The target is a leucine-rich repeat protein from a bacterium of the FCB group, and the sequence shown may be just one domain of it. The binder is an antibody Fv, numbered sequentially along each chain. All structures and effects on binding come from a model's predictions, with nothing measured in the laboratory.

Target: MRNKLLILSCFLSISFWAQNTYVPDDNFEQALIDLGYDNVLDDYVLTSNITNVTSLQISNKGIQDLTGIESFTSLQQLFYIIMY

Starting design: VH: DVQLQESGPSLVKPSQTLSLTCSVTGDSVTSGYYSWIRKFPGNRLEYMGYVSNEGGTGYNPSLKSRISITRDTSKNQYYLDLNSVTTEDTATYYCANDDTGYWGQGTLVTVSA VL: DIVLTQSPATLSVTPGNSVSLSCRASQSISSILHWYQQKSHESPRLLIKAASTLESGIPSRFSGSGSGTDFTLSINSVETEDFGMYFCQQLFKMPPTFGGGTKLEIK

Predicted structure:
């Protein structure tokens, strides 16, 4: 009985854990905040906010590291330094 | 079609400033990202930096204390200044439009006493 | 800096045969990789952007593939105008870096 309750608590905790994308470049994260995909500068963006983004315009933001872009799995257009 | 042409001295003495001009035709220097890239003897390419469509710049950290990229929109030109050159700065210098992937023909600059 | 390692350094091919050129990144760069061609006495020419997108005006015999660290440029049925140098470039993290190049030459 005690083991079944612990397993249920673990499953519920795992089930409600939000997936976050690491975005270490603060200028990149700020650009995502400005576009409405993130709300706080904490090196993370909620992955579900960005998986359906098809066009991302982040030119002239001083971004030097695109870590996190790999989670934009629907991305078709990226405007950064030289993206076509 | 965008065309780019590099111009400037082919010989520069050590410790001097290397100054190059890129003349852009067929599009505005304000319509995209324009960069400087150099090719060393032995075919190694190095991205030096850019000027953006809005006039902002970004530089390779290895060069940031010595490099300046500027533009003159009335002449439709942009410029490279590289200070305090050494013989290791001997290379073919290219200007390029980063948005279209068009490069100039390149100009060889030799740094020699 | 992100190092791009291209192999082979030289690739000899008879026109009409197909080839593949490799570019390997020292860390994941997602798909943020371009391929350039440079023929003798010419400026570099963009072939493939973002690992797999063919640039306008480039023959369809060129194609690109890969993601993460391993990337390939493929040329089906090499033509005589294809001989020259091929470079990969990453734009994932500043500074953008280039591979050392592959020379494609006639066998």
């Amino acid at each position: 009985m005690r083991n079944k309750l612990l397993i249920l608590s673990c499953f519920l905790s795992i089930s409600f854990w939000a997936q976050n994308t690491y975005v270490p470049d603060d200028n990149f994260e700020q650009a995502l905040i400005d576009l409405g995909y993130d709300n706080v500068l904490d090196d993370y963006v909620l992955t579900s906010n960005i998986t359906n983004v098809t066009s991302l315009q982040i030119s002239n933001k001083g971004i030097q590291d695109l870590t996190g872009i790999e989670s934009f799995t629907s991305l078709q257009q990226l405007f950064y330094i030289i993206m076509y | 079609d965008v065309q780019l042409q590099e111009s400037g001295p082919s010989l520069v003495k050590p410790s001097q400033t290397l100054s190059l001009t890129c003349s852009v035709t067929g599009d505005s220097v304000t319509s995209g990202y324009y960069s400087w890239i150099r090719k060393f003897p032995g075919n190694r390419l190095e991205y030096m930096g850019y000027v953006s469509n809005e006039g902002g710049t970004g530089y390779n950290p290895s060069l940031k204390s010595r490099i300046s990229i500027t533009r003159d929109t009335s002449k439709n030109q942009y410029y490279l200044d590289l200070n305090s050159v050494t013989t290791e700065d001997t290379a073919t210098y290219y200007c390029a439009n980063d948005d279209t992937g068009y490069w100039g023909q390149g100009t060889l600059v030799t740094v020699s006493a | 800096d992100i190092v791009l390692t291209q192999s082979p350094a030289t690739l000899s091919v008879t026109p009409g045969n197909s080839v593949s050129l490799s570019c390997r990144a020292s860390q994941s760069i997602s798909s943020i990789l371009h391929w350039y061609q440079q023929k003798s006495h010419e400026s570099p020419r963009l072939l493939i952007k973002a690992a797999s997108t063919l640039e306008s005006g480039i023959p369809s015999r060129f194609s690109g593939s890969g993601s993460g660290t391993d990337f390939t440029l493929s040329i089906n049925s090499v033509e005589t105008e294809d001989f020259g140098m091929y470079f990969c470039q990453q734009l994932f993290k500043m500074p953008p870096t280039f591979g050392g190049g592959t020379k494609l030459e006639i066998k």

The target's site includes loop residues Ser59, Asn60 and Gln64 to Gly68, helical Ile69 and Glu70, Leu78 on a strand, and the loop from Tyr80 to Tyr84. Binder residues are always marked heavy or light. Each mutant is made from, and compared with, the current lead, which is initially the starting design.

Problem: What does light Phe92→Tyr, in CDR-L3, do?

Solution: The modelled interaction stays about level, so the lead stands. Both rings lie against target Leu66, Thr67 and Ile69, and both residues form a backbone hydrogen bond with Leu66. The added hydroxyl bonds to target Glu70 without evident benefit.

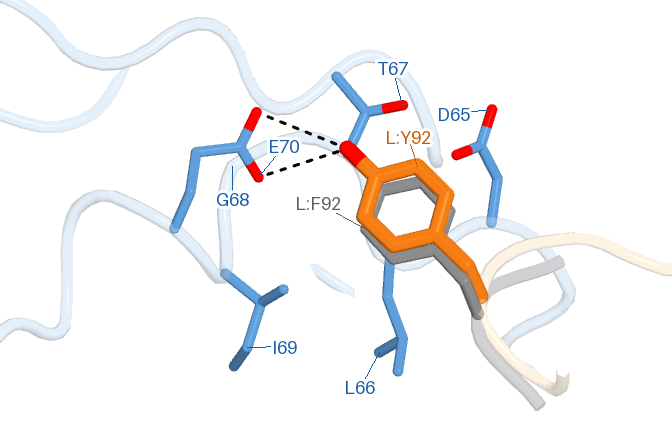
Light Phe92→Tyr beside target Asp65 to Glu70, with the old side chain gray, the new one orange and the target blue. Throughout, dashed lines are the polar contacts of just the one model drawn; only those that persist from model to model count as bonds in the text.

Problem: How does light Phe92→Ser fare?

Solution: It is predicted to bind far more weakly and is dropped. The model finds no reliable placement for the complex. Serine cannot cover target Leu66, Thr67 and Ile69 as the ring does, which suggests that this packing anchors the binder.

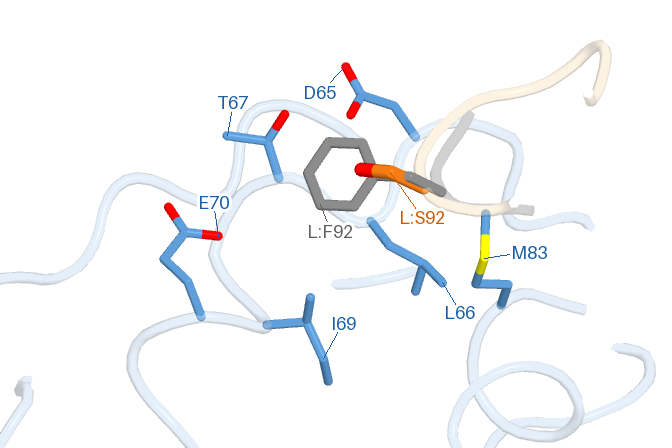
Light Phe92→Ser with target Asp65, Leu66, Thr67, Ile69, Glu70 and Met83.

Problem: What follows from heavy Thr100→Ser, in CDR-H3?

Solution: The prediction hardly moves, and threonine stays. It only grazes target Tyr84, and serine makes no lasting contact, so the missing methyl group probably contributes little.

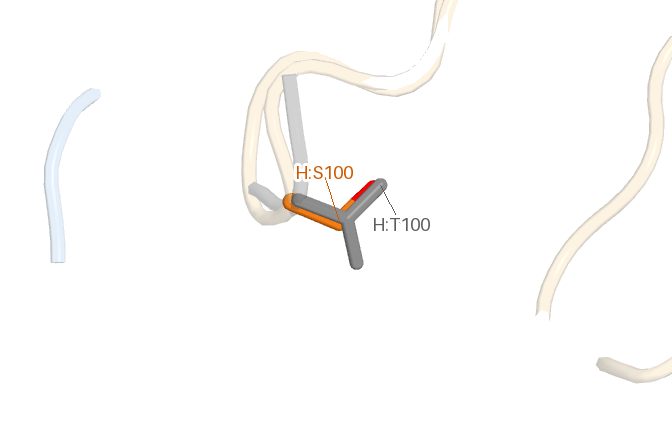
Heavy Thr100→Ser, the old binder overlaid on the new pose, with no target residue near enough to draw.

Problem: What about its neighbor, with heavy Gly101→Asn?

Solution: The mutant comes out roughly even in the prediction and is not kept. Neither residue holds a contact with the target. The binder shifts and light His34 leaves target Ile82, at no apparent net cost.

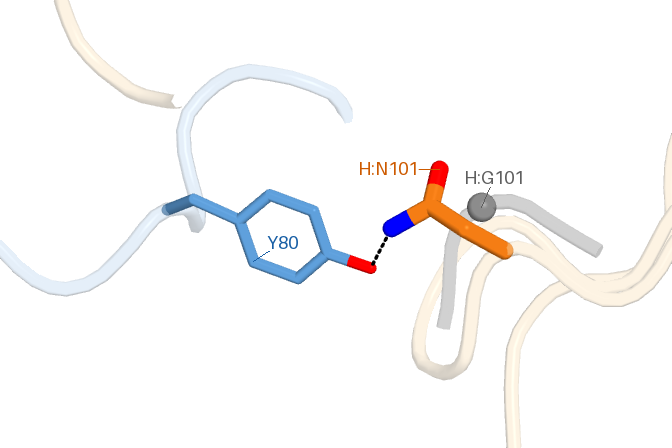
Heavy Gly101→Asn near target Tyr80, with the old binder overlaid on the new pose.

Problem: How does heavy Gly101→Ala compare?

Solution: Predicted binding is essentially unchanged, and glycine remains. Alanine also lacks a stable target contact, so this position seems to lie outside the working interface.

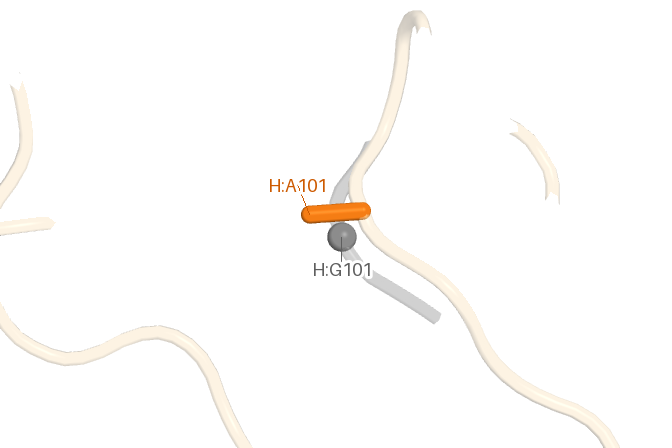
Heavy Gly101→Ala, the old binder overlaid on the new pose, with no target residue within drawing range.

Problem: What is the effect of light His34→Tyr, in CDR-L1?

Solution: The modelled interface is about as good as before, leaving the lead in place. Histidine rests against target Ile82, whereas the larger tyrosine finds no consistent partner. The binder moves, light Leu91 loses Ile82, and light Ala50 meets target Phe79, perhaps offsetting the losses.

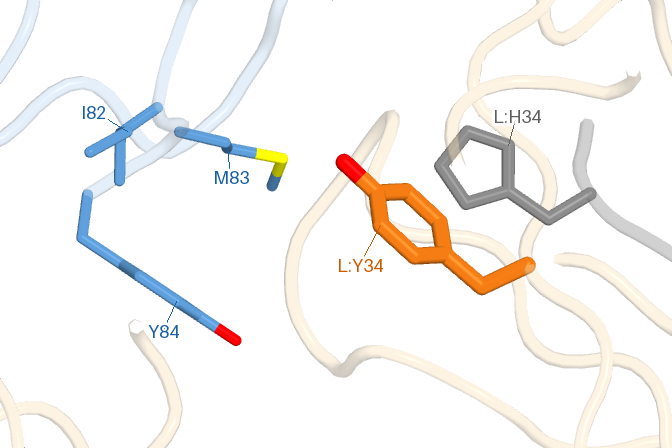
Light His34→Tyr with target Ile82, Met83 and Tyr84.

Problem: What does light Ile32→Phe do in the same loop?

Solution: It roughly ties with the lead in the prediction and is set aside. Isoleucine brushes target Leu66, Leu78 and Met83, while phenylalanine presses against all three and Ile69. Light His34 loses target Ile82, however, which may cancel the extra hydrophobic contact.

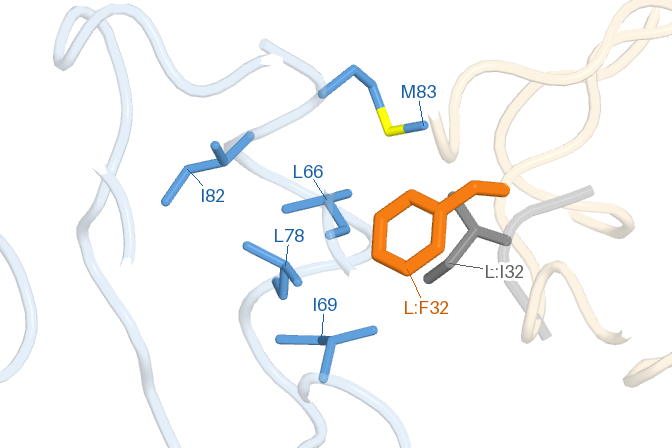
Light Ile32→Phe among target Leu66, Ile69, Leu78, Ile82 and Met83.

Problem: How does light Leu91→Phe, in CDR-L3, turn out?

Solution: The modelled interface improves, and this mutant becomes the current lead. Leucine sits against target Ile82 alone, but the ring spans Ile81 and Ile82, plausibly burying more nonpolar surface. Heavy Tyr33 also gains packing against target Asn60, and the framework residue light Lys49 against Ile82.

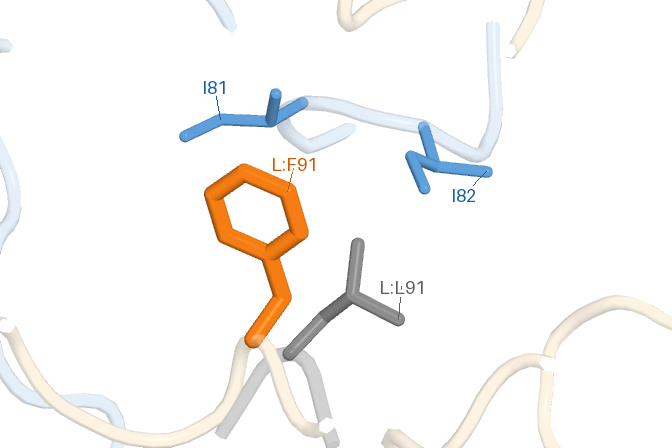
Light Leu91→Phe with target Ile81 and Ile82.

Problem: With light Phe91 in place, what does light Phe92→Tyr do?

Solution: It comes out behind in the prediction and is not adopted. Tyrosine keeps the old contacts and both touches and hydrogen-bonds to target Glu70, while light Lys49 loses target Ile82. These contacts do not clearly explain the decline, but a substitution's effect can evidently depend on its background.

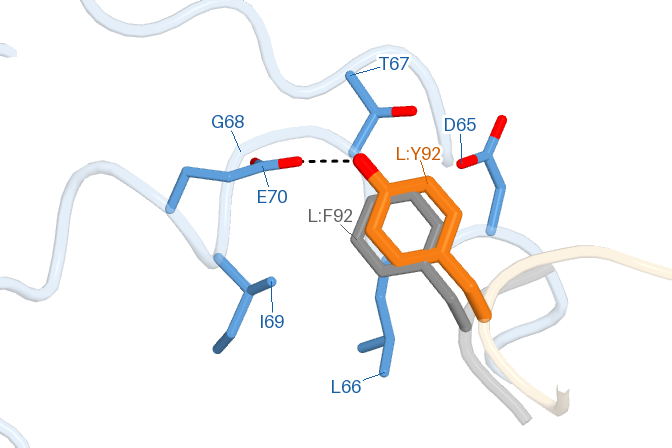
Light Phe92→Tyr in the light Phe91 background, with target Asp65 to Glu70.

Problem: What happens when heavy Gly58→Tyr, in CDR-H2, is combined with light Phe92→Tyr?

Solution: The pair is predicted to bind more tightly, and both substitutions enter the lead. Heavy Tyr58 lies against target Gln64, which glycine scarcely reaches. Light Tyr92 retains the ring's contacts and hydrogen-bonds to target Thr67 and Glu70. Heavy Tyr33 gains a bond to the target Asn60 backbone, and light Ser30 meets Glu70. Since light Tyr92 alone is unfavorable in this background, the gain appears to need heavy Tyr58, though whether that would suffice alone is untested.

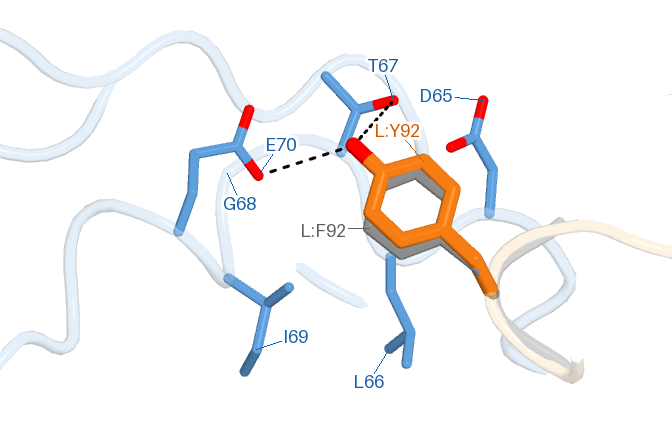
Light Phe92→Tyr, one of the paired substitutions, with target Asp65 to Glu70.

Problem: What comes of light His34→Met?

Solution: The modelled interaction gets stronger, so methionine is carried forward. Both residues contact target Ile82, but a flexible, nonpolar chain may fit it better than polar histidine or bulky tyrosine. Elsewhere, light Met94 picks up target Ile81 and light Lys49 loses Ile82.

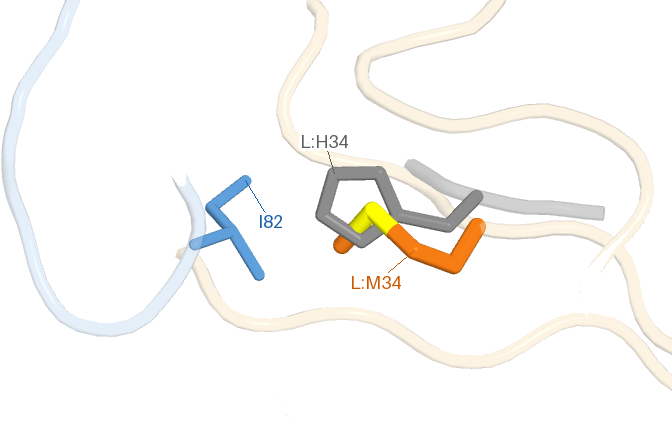
Light His34→Met with target Ile82.

Problem: How does the current lead respond to light Tyr92→Ser?

Solution: The modelled interface deteriorates sharply, and tyrosine stays. Without the ring over target Leu66, Thr67, Ile69 and Glu70, the model again cannot place the binder with confidence. A hydroxyl on a short side chain appears to be no substitute.

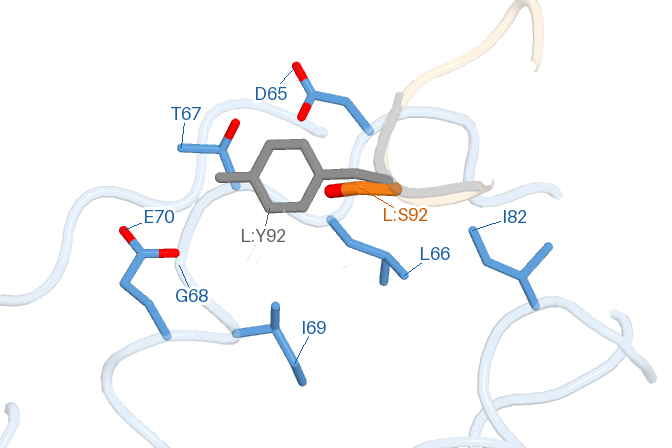
Light Tyr92→Ser with target Asp65 to Glu70 and Ile82.

Problem: What does heavy Asn53→Ser, in CDR-H2, do?

Solution: This mutant comes out ahead in the prediction and takes over as lead. Both residues hydrogen-bond to target Asn60, and light Met94 loses target Ile81, so the contacts offer no clear reason. The shorter side chain may simply make the bond more comfortably.

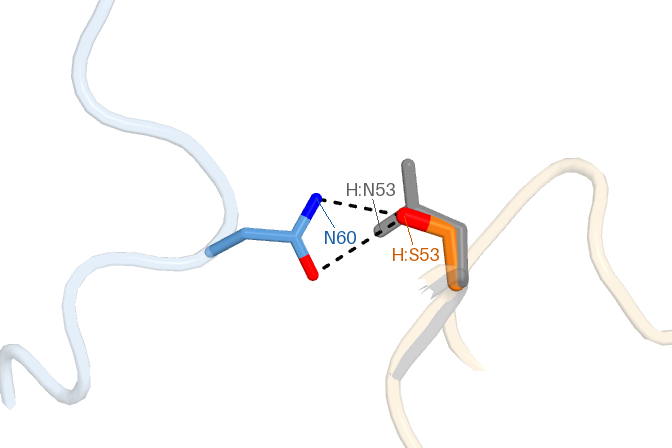
Heavy Asn53→Ser with target Asn60.

Problem: What is the result of heavy Tyr33→Phe, in CDR-H1?

Solution: The modelled interaction gets weaker, so tyrosine is retained. Phenylalanine still contacts target Ile81 and leans on Asn60, but has no hydroxyl to bond with the Asn60 backbone. Heavy Glu54 also loses its backbone bond to Asn60, suggesting that the hydroxyl supports a small polar network.

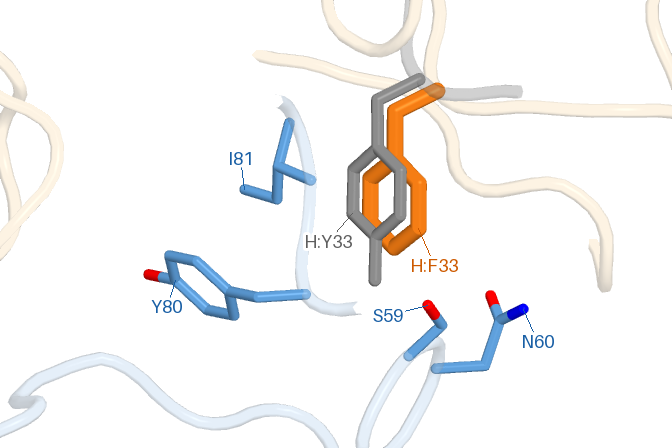
Heavy Tyr33→Phe with target Ser59, Asn60, Tyr80 and Ile81.

Problem: How does light Phe91→Asn fare?

Solution: It falls far behind in the prediction and is discarded. Asparagine only skims target Ile81, Ile82 and nearby residues, probably being too small and polar to replace the ring. New contacts of light Met34 with target Tyr84 and light Met94 with Ile81 do not compensate.

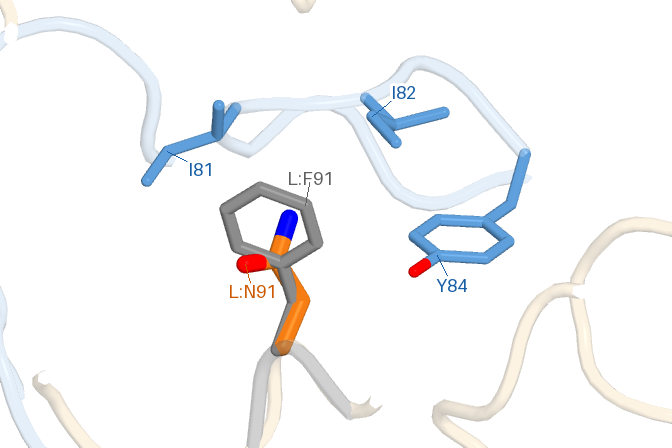
Light Phe91→Asn with target Ile81, Ile82 and Tyr84.

Problem: What does light Tyr92→Val do?

Solution: Predicted binding is much weaker, and the lead stands. Valine keeps the backbone bond and packing with target Leu66 but loses Thr67, Ile69 and Glu70. The salt bridge from light Lys93 to target Asp65 also goes, as do light Ile32's contact with Leu66 and heavy Glu54's bond to Asn60. Nonpolar character without a ring's reach seems insufficient.

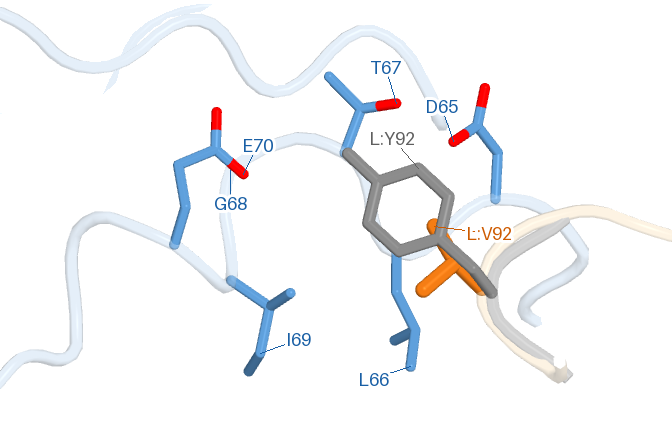
Light Tyr92→Val with target Asp65 to Glu70.

The best design carries heavy Asn53→Ser and Gly58→Tyr with light His34→Met, Leu91→Phe and Phe92→Tyr. It is predicted to bind far more tightly than the start, with a confidently modelled interface.

Final design: VH: DVQLQESGPSLVKPSQTLSLTCSVTGDSVTSGYYSWIRKFPGNRLEYMGYVSSEGGTYYNPSLKSRISITRDTSKNQYYLDLNSVTTEDTATYYCANDDTGYWGQGTLVTVSA VL: DIVLTQSPATLSVTPGNSVSLSCRASQSISSILMWYQQKSHESPRLLIKAASTLESGIPSRFSGSGSGTDFTLSINSVETEDFGMYFCQQFYKMPPTFGGGTKLEIK

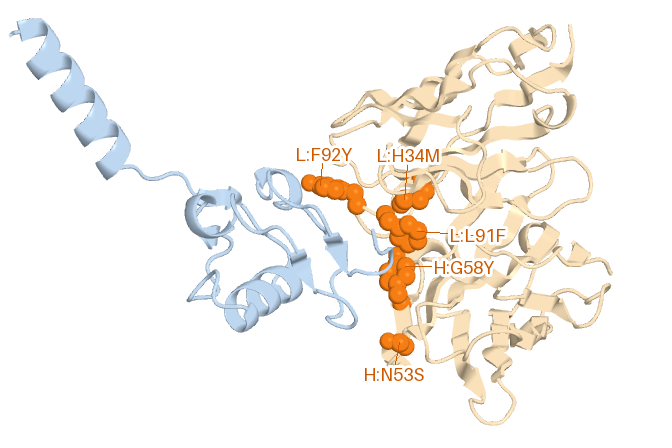
The whole final complex, target pale blue and binder pale orange, with side chains that differ from the start as orange spheres.

Against this target, the predictions favor two adjacent aromatic residues: phenylalanine at light 91 over target Ile81 and Ile82, and a ring at light 92 over Leu66, Thr67 and Ile69. Tyrosine at light 92 comes out ahead only alongside heavy Tyr58, which covers target Gln64. Methionine at light 34 suits target Ile82, while Asn60 is well served by the hydroxyls of heavy Tyr33, Ser52 and Ser53. The favored design also keeps light Lys93's salt bridge to target Asp65 and the backbone bonds of light 92 and 94 to Leu66 and Gln64. The substitutions tried at heavy 100 and 101 and light 32 offer little. The predictions argue against removing the hydroxyl of heavy Tyr33 and, most strongly, against small side chains at light 91 or 92.